Researcher: The target is the HTH-type transcriptional repressor YtrA from Thermotogota: MWLDIDMRSPVPIYDQIKRGVREEIIKGKLKEGDTLPSIREMASQIRVNPNTVARAYRELEMEGTIMARQGLGYIVVSDGEKVRDSMFDTLSEELKEPILRLKKSGISLDKLLEVIENIWKYQS

The starting nanobody is: QVQLQESGGGLVQAGGSLRLSCAASGNLSSLSVMGWYRQAPGKEREFVAGIKRSSTRYADSVKGRFTISRDNAKNTVYLQMNSLKPEDTAVYYCAALDYALGQLYWGQGTQVTVSS

A model of the two together, with the target as the first chain:
Amino acid sequence: MWLDIDMRSPVPIYDQIKRGVREEIIKGKLKEGDTLPSIREMASQIRVNPNTVARAYRELEMEGTIMARQGLGYIVVSDGEKVRDSMFDTLSEELKEPILRLKKSGISLDKLLEVIENIWKYQS
Amino acid sequence: QVQLQESGGGLVQAGGSLRLSCAASGNLSSLSVMGWYRQAPGKEREFVAGIKRSSTRYADSVKGRFTISRDNAKNTVYLQMNSLKPEDTAVYYCAALDYALGQLYWGQGTQVTVSS
Repeated sequence: MWLDIDMRSPVPIYDQIKRGVREEIIKGKLKEGDTLPSIREMASQIRVNPNTVARAYRELEMEGTIMARQGLGYIVVSDGEKVRDSMFDTLSEELKEPILRLKKSGISLDKLLEVIENIWKYQS
Repeated sequence: QVQLQESGGGLVQAGGSLRLSCAASGNLSSLSVMGWYRQAPGKEREFVAGIKRSSTRYADSVKGRFTISRDNAKNTVYLQMNSLKPEDTAVYYCAALDYALGQLYWGQGTQVTVSS
């Protein structure tokens, strides 16, 4: 199987596909210029509706990760650094609200840093 | 919710120019990329151009002829289309990518017809 899809996850299938493609680029298993499986090939391999794959591919194309090339299918047009930078920008913005909620509840910065350190060091 | 409203389509002679506009409204806080797709009769919808902050991207078929730009004060994206060819004939759709929801929003489309 090209990607691991979890049908029980609260994360929608099309988003799992997007995340899987980005991870393969970050790991260097997909490089700029590489071709993704066709929508139908991907759908068959991971056993999901082709429309779900099509949605994921269009969203990856809109963000600049892949691009359709006539006669070639979808080609990677980003790299691990660009994907990682984009993820950091998005996720760091999403961190603001829960961090501010913890601050308002009275949790100290030291306590929060301890939680972050534990997650970073001991969970994968 | 995000609403996208296109304008500026029409009929034009080959070699001519058109400028498309797309006004965005609603909750825009999570939008990361705005851009344009097009769909010719009997073909799949295809990427044309996108803009993220000041960075722009173009499909190879339109590079050098089309220019995407954004007016942040008006939350409006423009597509300046120059040196139009009959193969540019399509319905042009505005699109916006919401990074928080991972969802594309679409406009209703505007027809561009380039006659030879």

Modeller: Every structure and binding outcome here is computed rather than measured.

Researcher: Numbering the nanobody sequentially, what does S54R/L97I do?

Modeller: It underperforms the starting design in silico. Originally, CDR2's S54 has no stable contact, while CDR3's L97 rests against target E59, M62 and E63. The mutant cannot be placed confidently, so contacts offer no explanation, and the starting design remains the current lead.

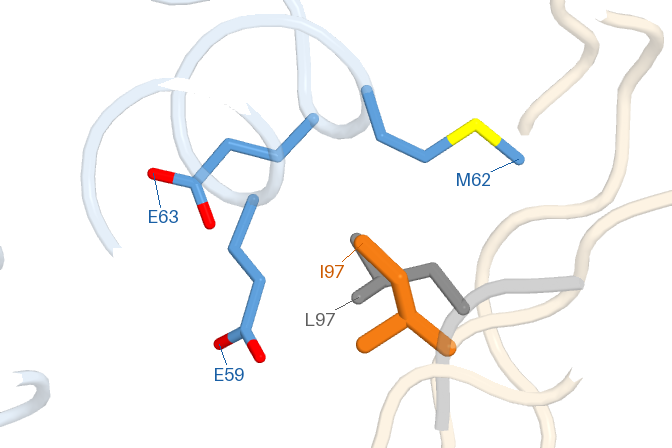
L97I beside target E59, M62 and E63, with the old side chain gray, the new one orange and target residues blue. Throughout, dashed lines are the polar contacts of just the one model drawn; the discussion ignores those that don't recur across predictions.

Researcher: What about K52N/A95Y/G102P?

Modeller: This is a poorer predicted binder than the start. The original residues only graze the target: K52 at S86, A95 at M62, and G102 at Y14, K18, R55 and E59. The mutant's position is uncertain, and no single change can be blamed.

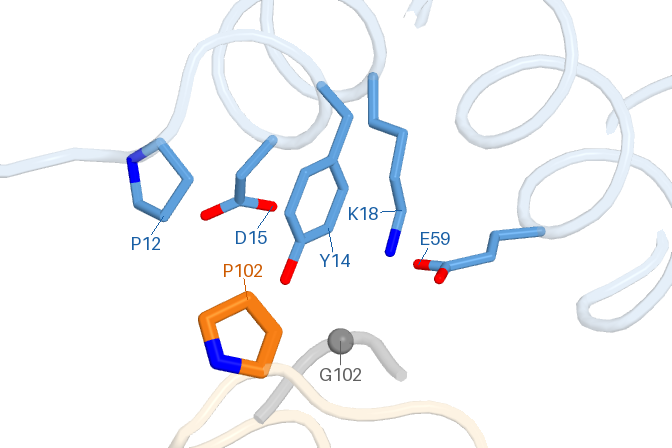
G102P with target P12, Y14, D15, K18 and E59.

Researcher: And S54R/R57N/G102H?

Modeller: It is superior by the score and becomes the current lead. R54 gains a salt bridge to target D89. In CDR2, N57 keeps arginine's contact with target G64 and its hydrogen bond to the E61 backbone, losing the one to M62. In CDR3, H102 lies against target P12 and Y14 and hydrogen-bonds to Y14 and, through backbone, R55. Both loops gain contacts, but the credit cannot be divided.

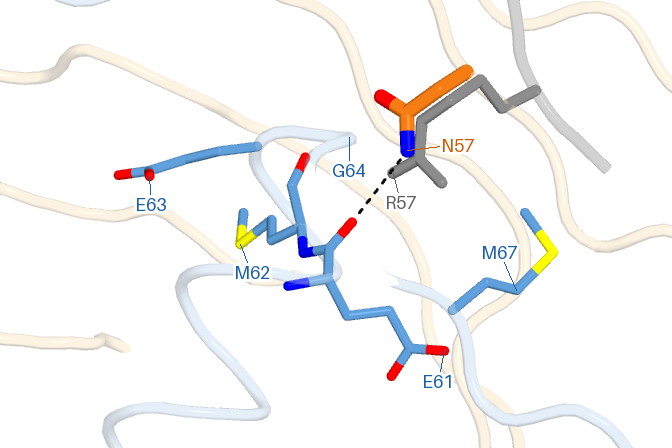
R57N beside target E61, M62, E63, G64 and M67.

Researcher: How does K52I compare with that?

Modeller: It ties in silico, so lysine stays. In CDR2, K52 hydrogen-bonds to target S86 and the E63 backbone, which isoleucine's hydrocarbon side chain merely brushes. New packing elsewhere, including binder Y37 on target M62, may compensate.

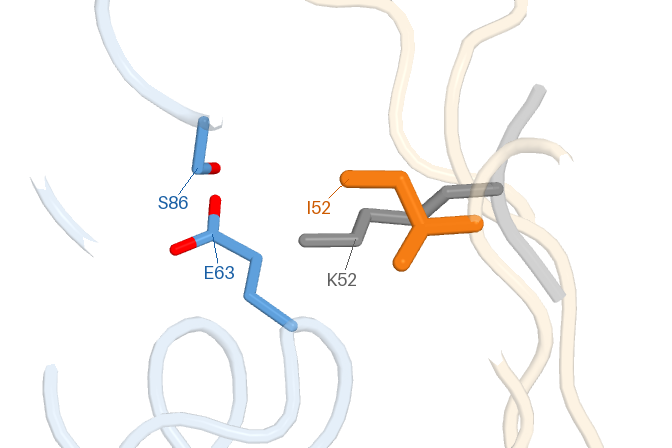
K52I with target E63 and S86.

Researcher: What happens with N57L?

Modeller: The mutant is far less likely to bind, by the model, and is dropped. Leucine cannot supply N57's hydrogen bond to the target's E61 backbone, and no reliable arrangement emerges. Since arginine and asparagine both make that bond, this spot probably favors a donor.

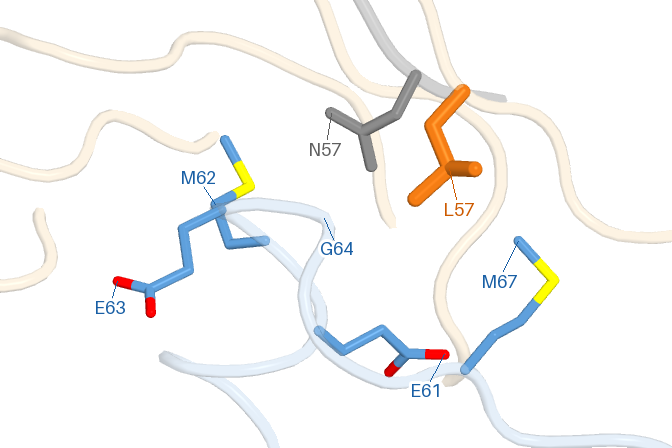
N57L near target E61, M62, E63, G64 and M67.

Researcher: What does R54K do?

Modeller: It is about equal by the score, and arginine stays. Lysine keeps the positive charge but loses the salt bridge to target D89, forming no lasting contact. That bridge therefore seems dispensable.

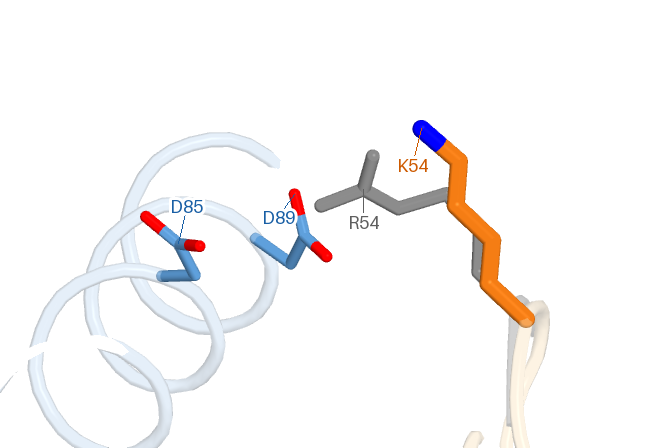
R54K with target D85 and D89.

Researcher: And Y99D, in CDR3?

Modeller: Predicted binding is essentially unchanged, so tyrosine stays. Y99 leans on target E94, whereas aspartate forms salt bridges with target K18 and R22 but also approaches the acidic D15, E59 and E63. Attraction and repulsion may cancel.

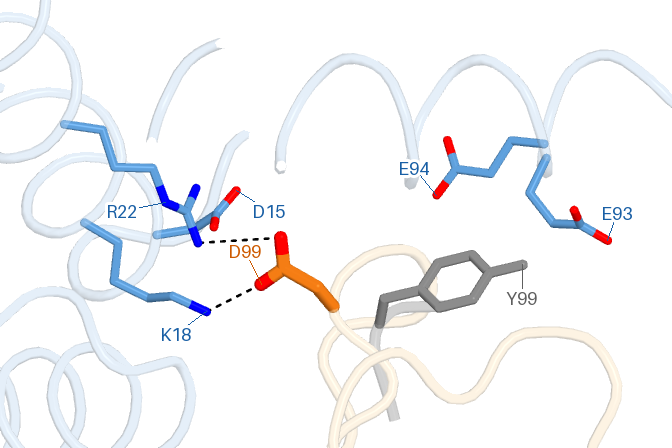
Y99D with target D15, K18, R22, E93 and E94.

Researcher: How does L97I fare alone?

Modeller: It is predicted to stabilize the complex and joins the current lead. Here L97 touches target E59 and E63; isoleucine adds M62, which framework Y37 now contacts too. Branching nearer the backbone probably fits this helix surface better. The current lead now contains both changes from the first mutant, so their effect appears to depend on the surrounding sequence.

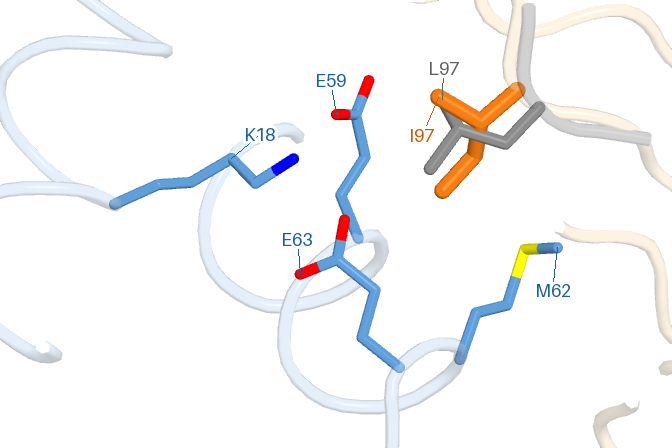
L97I among target K18, E59, M62 and E63.

Researcher: What about R53Q, in CDR2?

Modeller: It performs comparably in silico and is not kept. Arginine's hydrogen bond to target S92 disappears, and glutamine only skims D89 and E93, suggesting that bond contributes little.

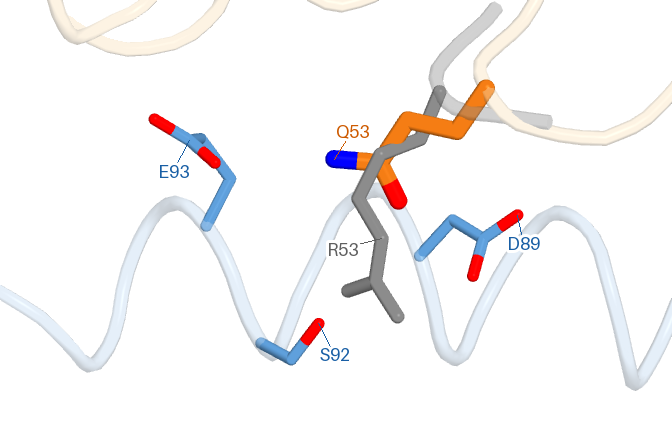
R53Q near target D89, S92 and E93.

Researcher: And S32N/H102N?

Modeller: The score is about level, and neither change is kept. CDR1 position 32 has no stable contact either way. N102 gives up histidine's packing against target P12 and Y14 but preserves the hydrogen bonds to Y14 and R55, which may matter more than the ring.

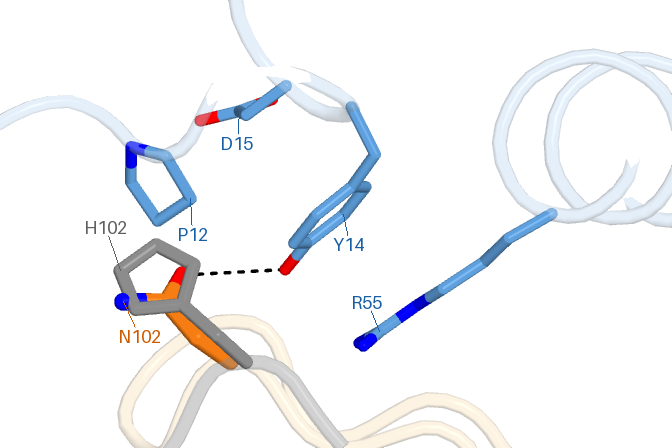
H102N with target P12, Y14, D15 and R55.

Researcher: What comes of G50S/I97F?

Modeller: It is a much poorer predicted binder, so the current lead stands. In CDR2, S50 packs against target M62 and hydrogen-bonds to its backbone, where glycine hardly reached. But F97 retains only E59 of isoleucine's three target partners, and binder Y99 loses its contacts with target E63. The ring may be too bulky, though serine could also be responsible.

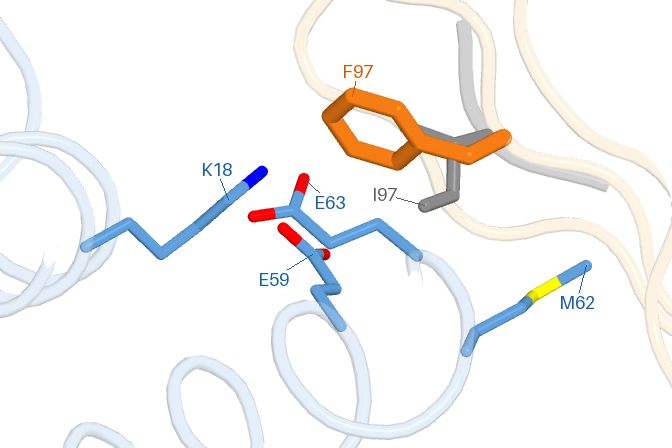
I97F among target K18, E59, M62 and E63.

Researcher: And I97N?

Modeller: This change is predicted to destabilize the complex, and isoleucine stays. Asparagine makes only glancing contact with target K18, E59 and M62, while binder K52 and Y99 lose hydrogen bonds to target E63. A nonpolar side chain probably suits M62 and the glutamates' carbon stems, helping seat its neighbors.

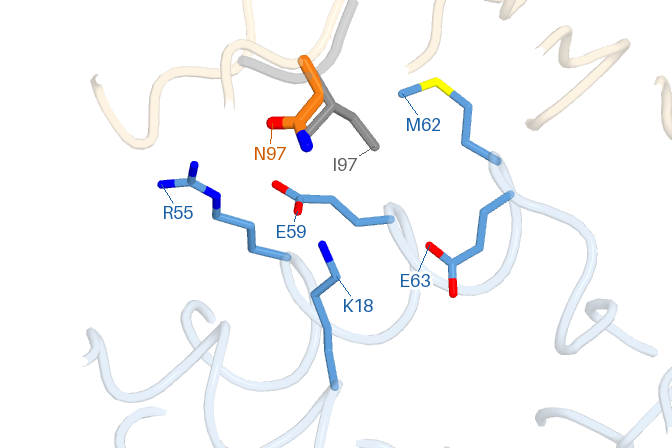
I97N with target K18, R55, E59, M62 and E63.

Researcher: What does K52Q do?

Modeller: It outperforms the current lead in silico and replaces it. Glutamine keeps lysine's packing on target E63 and its hydrogen bonds to S86 and the E63 backbone, so these need no positive charge. Binder R54 adds packing on target D89, but the contacts do not clearly explain the gain.

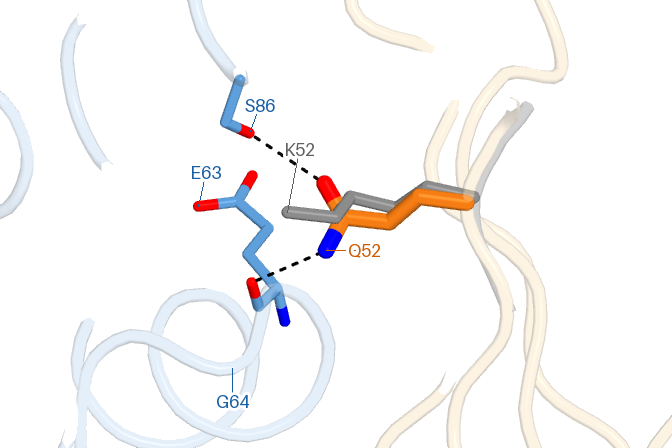
Binder change K52Q beside target E63, G64 and S86.

Researcher: How about R54P/A96I?

Modeller: It is inferior by the score and is set aside. Proline loses arginine's packing and salt bridge with target D89, while CDR3 position 96 still only grazes target M62. Binder V33 and Q52 also lose hold of target E63. Since K54 loses the bridge without penalty, loop distortion by proline or crowding by isoleucine seems a likelier cause.

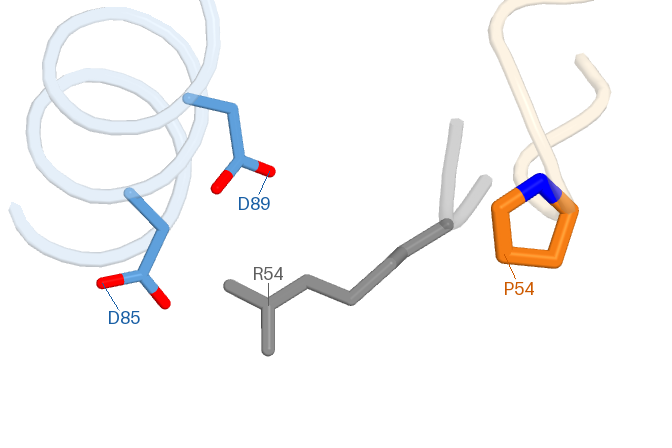
R54P with target D85 and D89.

Researcher: And V33T/S55Y?

Modeller: This mutant is more likely to bind, by the model, and becomes the current lead. In CDR1, T33 keeps valine's packing on target M62 and E63. In CDR2, S55 has no stable contact, but tyrosine reaches a target helix, lying against K82 and D85 and hydrogen-bonding to D85. Binder R54 also bridges to target D85, and binder S29 hydrogen-bonds to target E93. Tyrosine's reach is a plausible cause, though neither change is isolated.

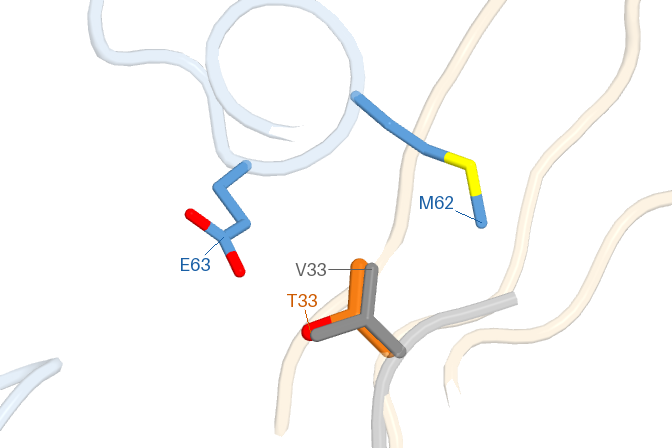
V33T against target M62 and E63.

Researcher: What about R53K?

Modeller: It is an equally good predicted binder, and arginine stays. R53 now packs against target D89 and forms a salt bridge with it. Lysine keeps only the packing, but binder R54 picks up a bridge to D89, perhaps compensating.

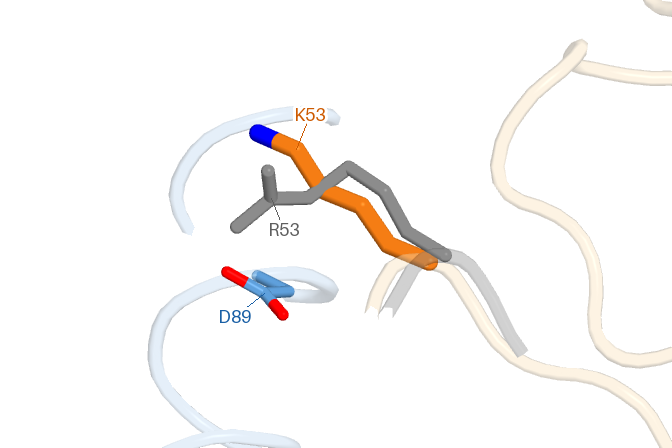
R53K beside target D89.

Researcher: Which design is best overall?

Modeller: The one carrying V33T/K52Q/S54R/S55Y/R57N/L97I/G102H. It is far superior to the start by the score, with a confidently predicted interface: QVQLQESGGGLVQAGGSLRLSCAASGNLSSLSTMGWYRQAPGKEREFVAGIQRRYTNYADSVKGRFTISRDNAKNTVYLQMNSLKPEDTAVYYCAAIDYALHQLYWGQGTQVTVSS

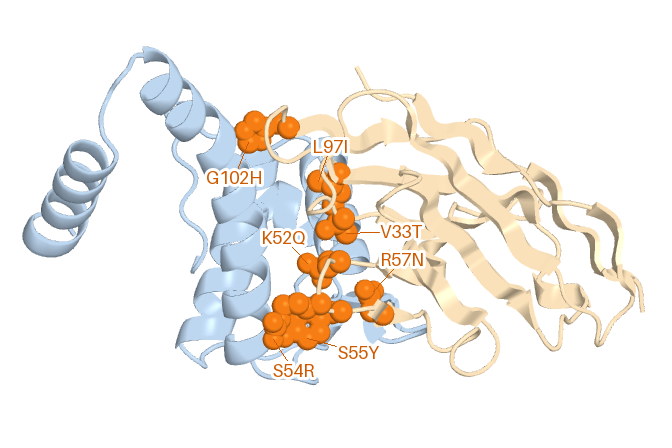
The whole final complex, with the target pale blue, the binder pale orange and side chains that differ from the start as orange spheres.

Researcher: What does this target want from a binder?

Modeller: The predictions favor close packing on the target's helical stretch from R58 to E63, especially M62, by binder T33, Y37, F47 and I97. Position 97 does best with isoleucine's branched, nonpolar side chain. Nearby, they favor a hydrogen-bond donor at 57 and glutamine at 52.

Around that center, the best design offers arginines at 53 and 54 to target D89 and D85, though single salt bridges appear expendable. Tyrosine at 55 covers target K82 and D85, histidine or asparagine at 102 bonds to target Y14 and R55, and framework D60 pairs with target R69.

The predictions argue against leucine at 57 and asparagine at 97. G50S/I97F, R54P/A96I and K52N/A95Y/G102P are disfavored as combinations, with the responsible changes unresolved.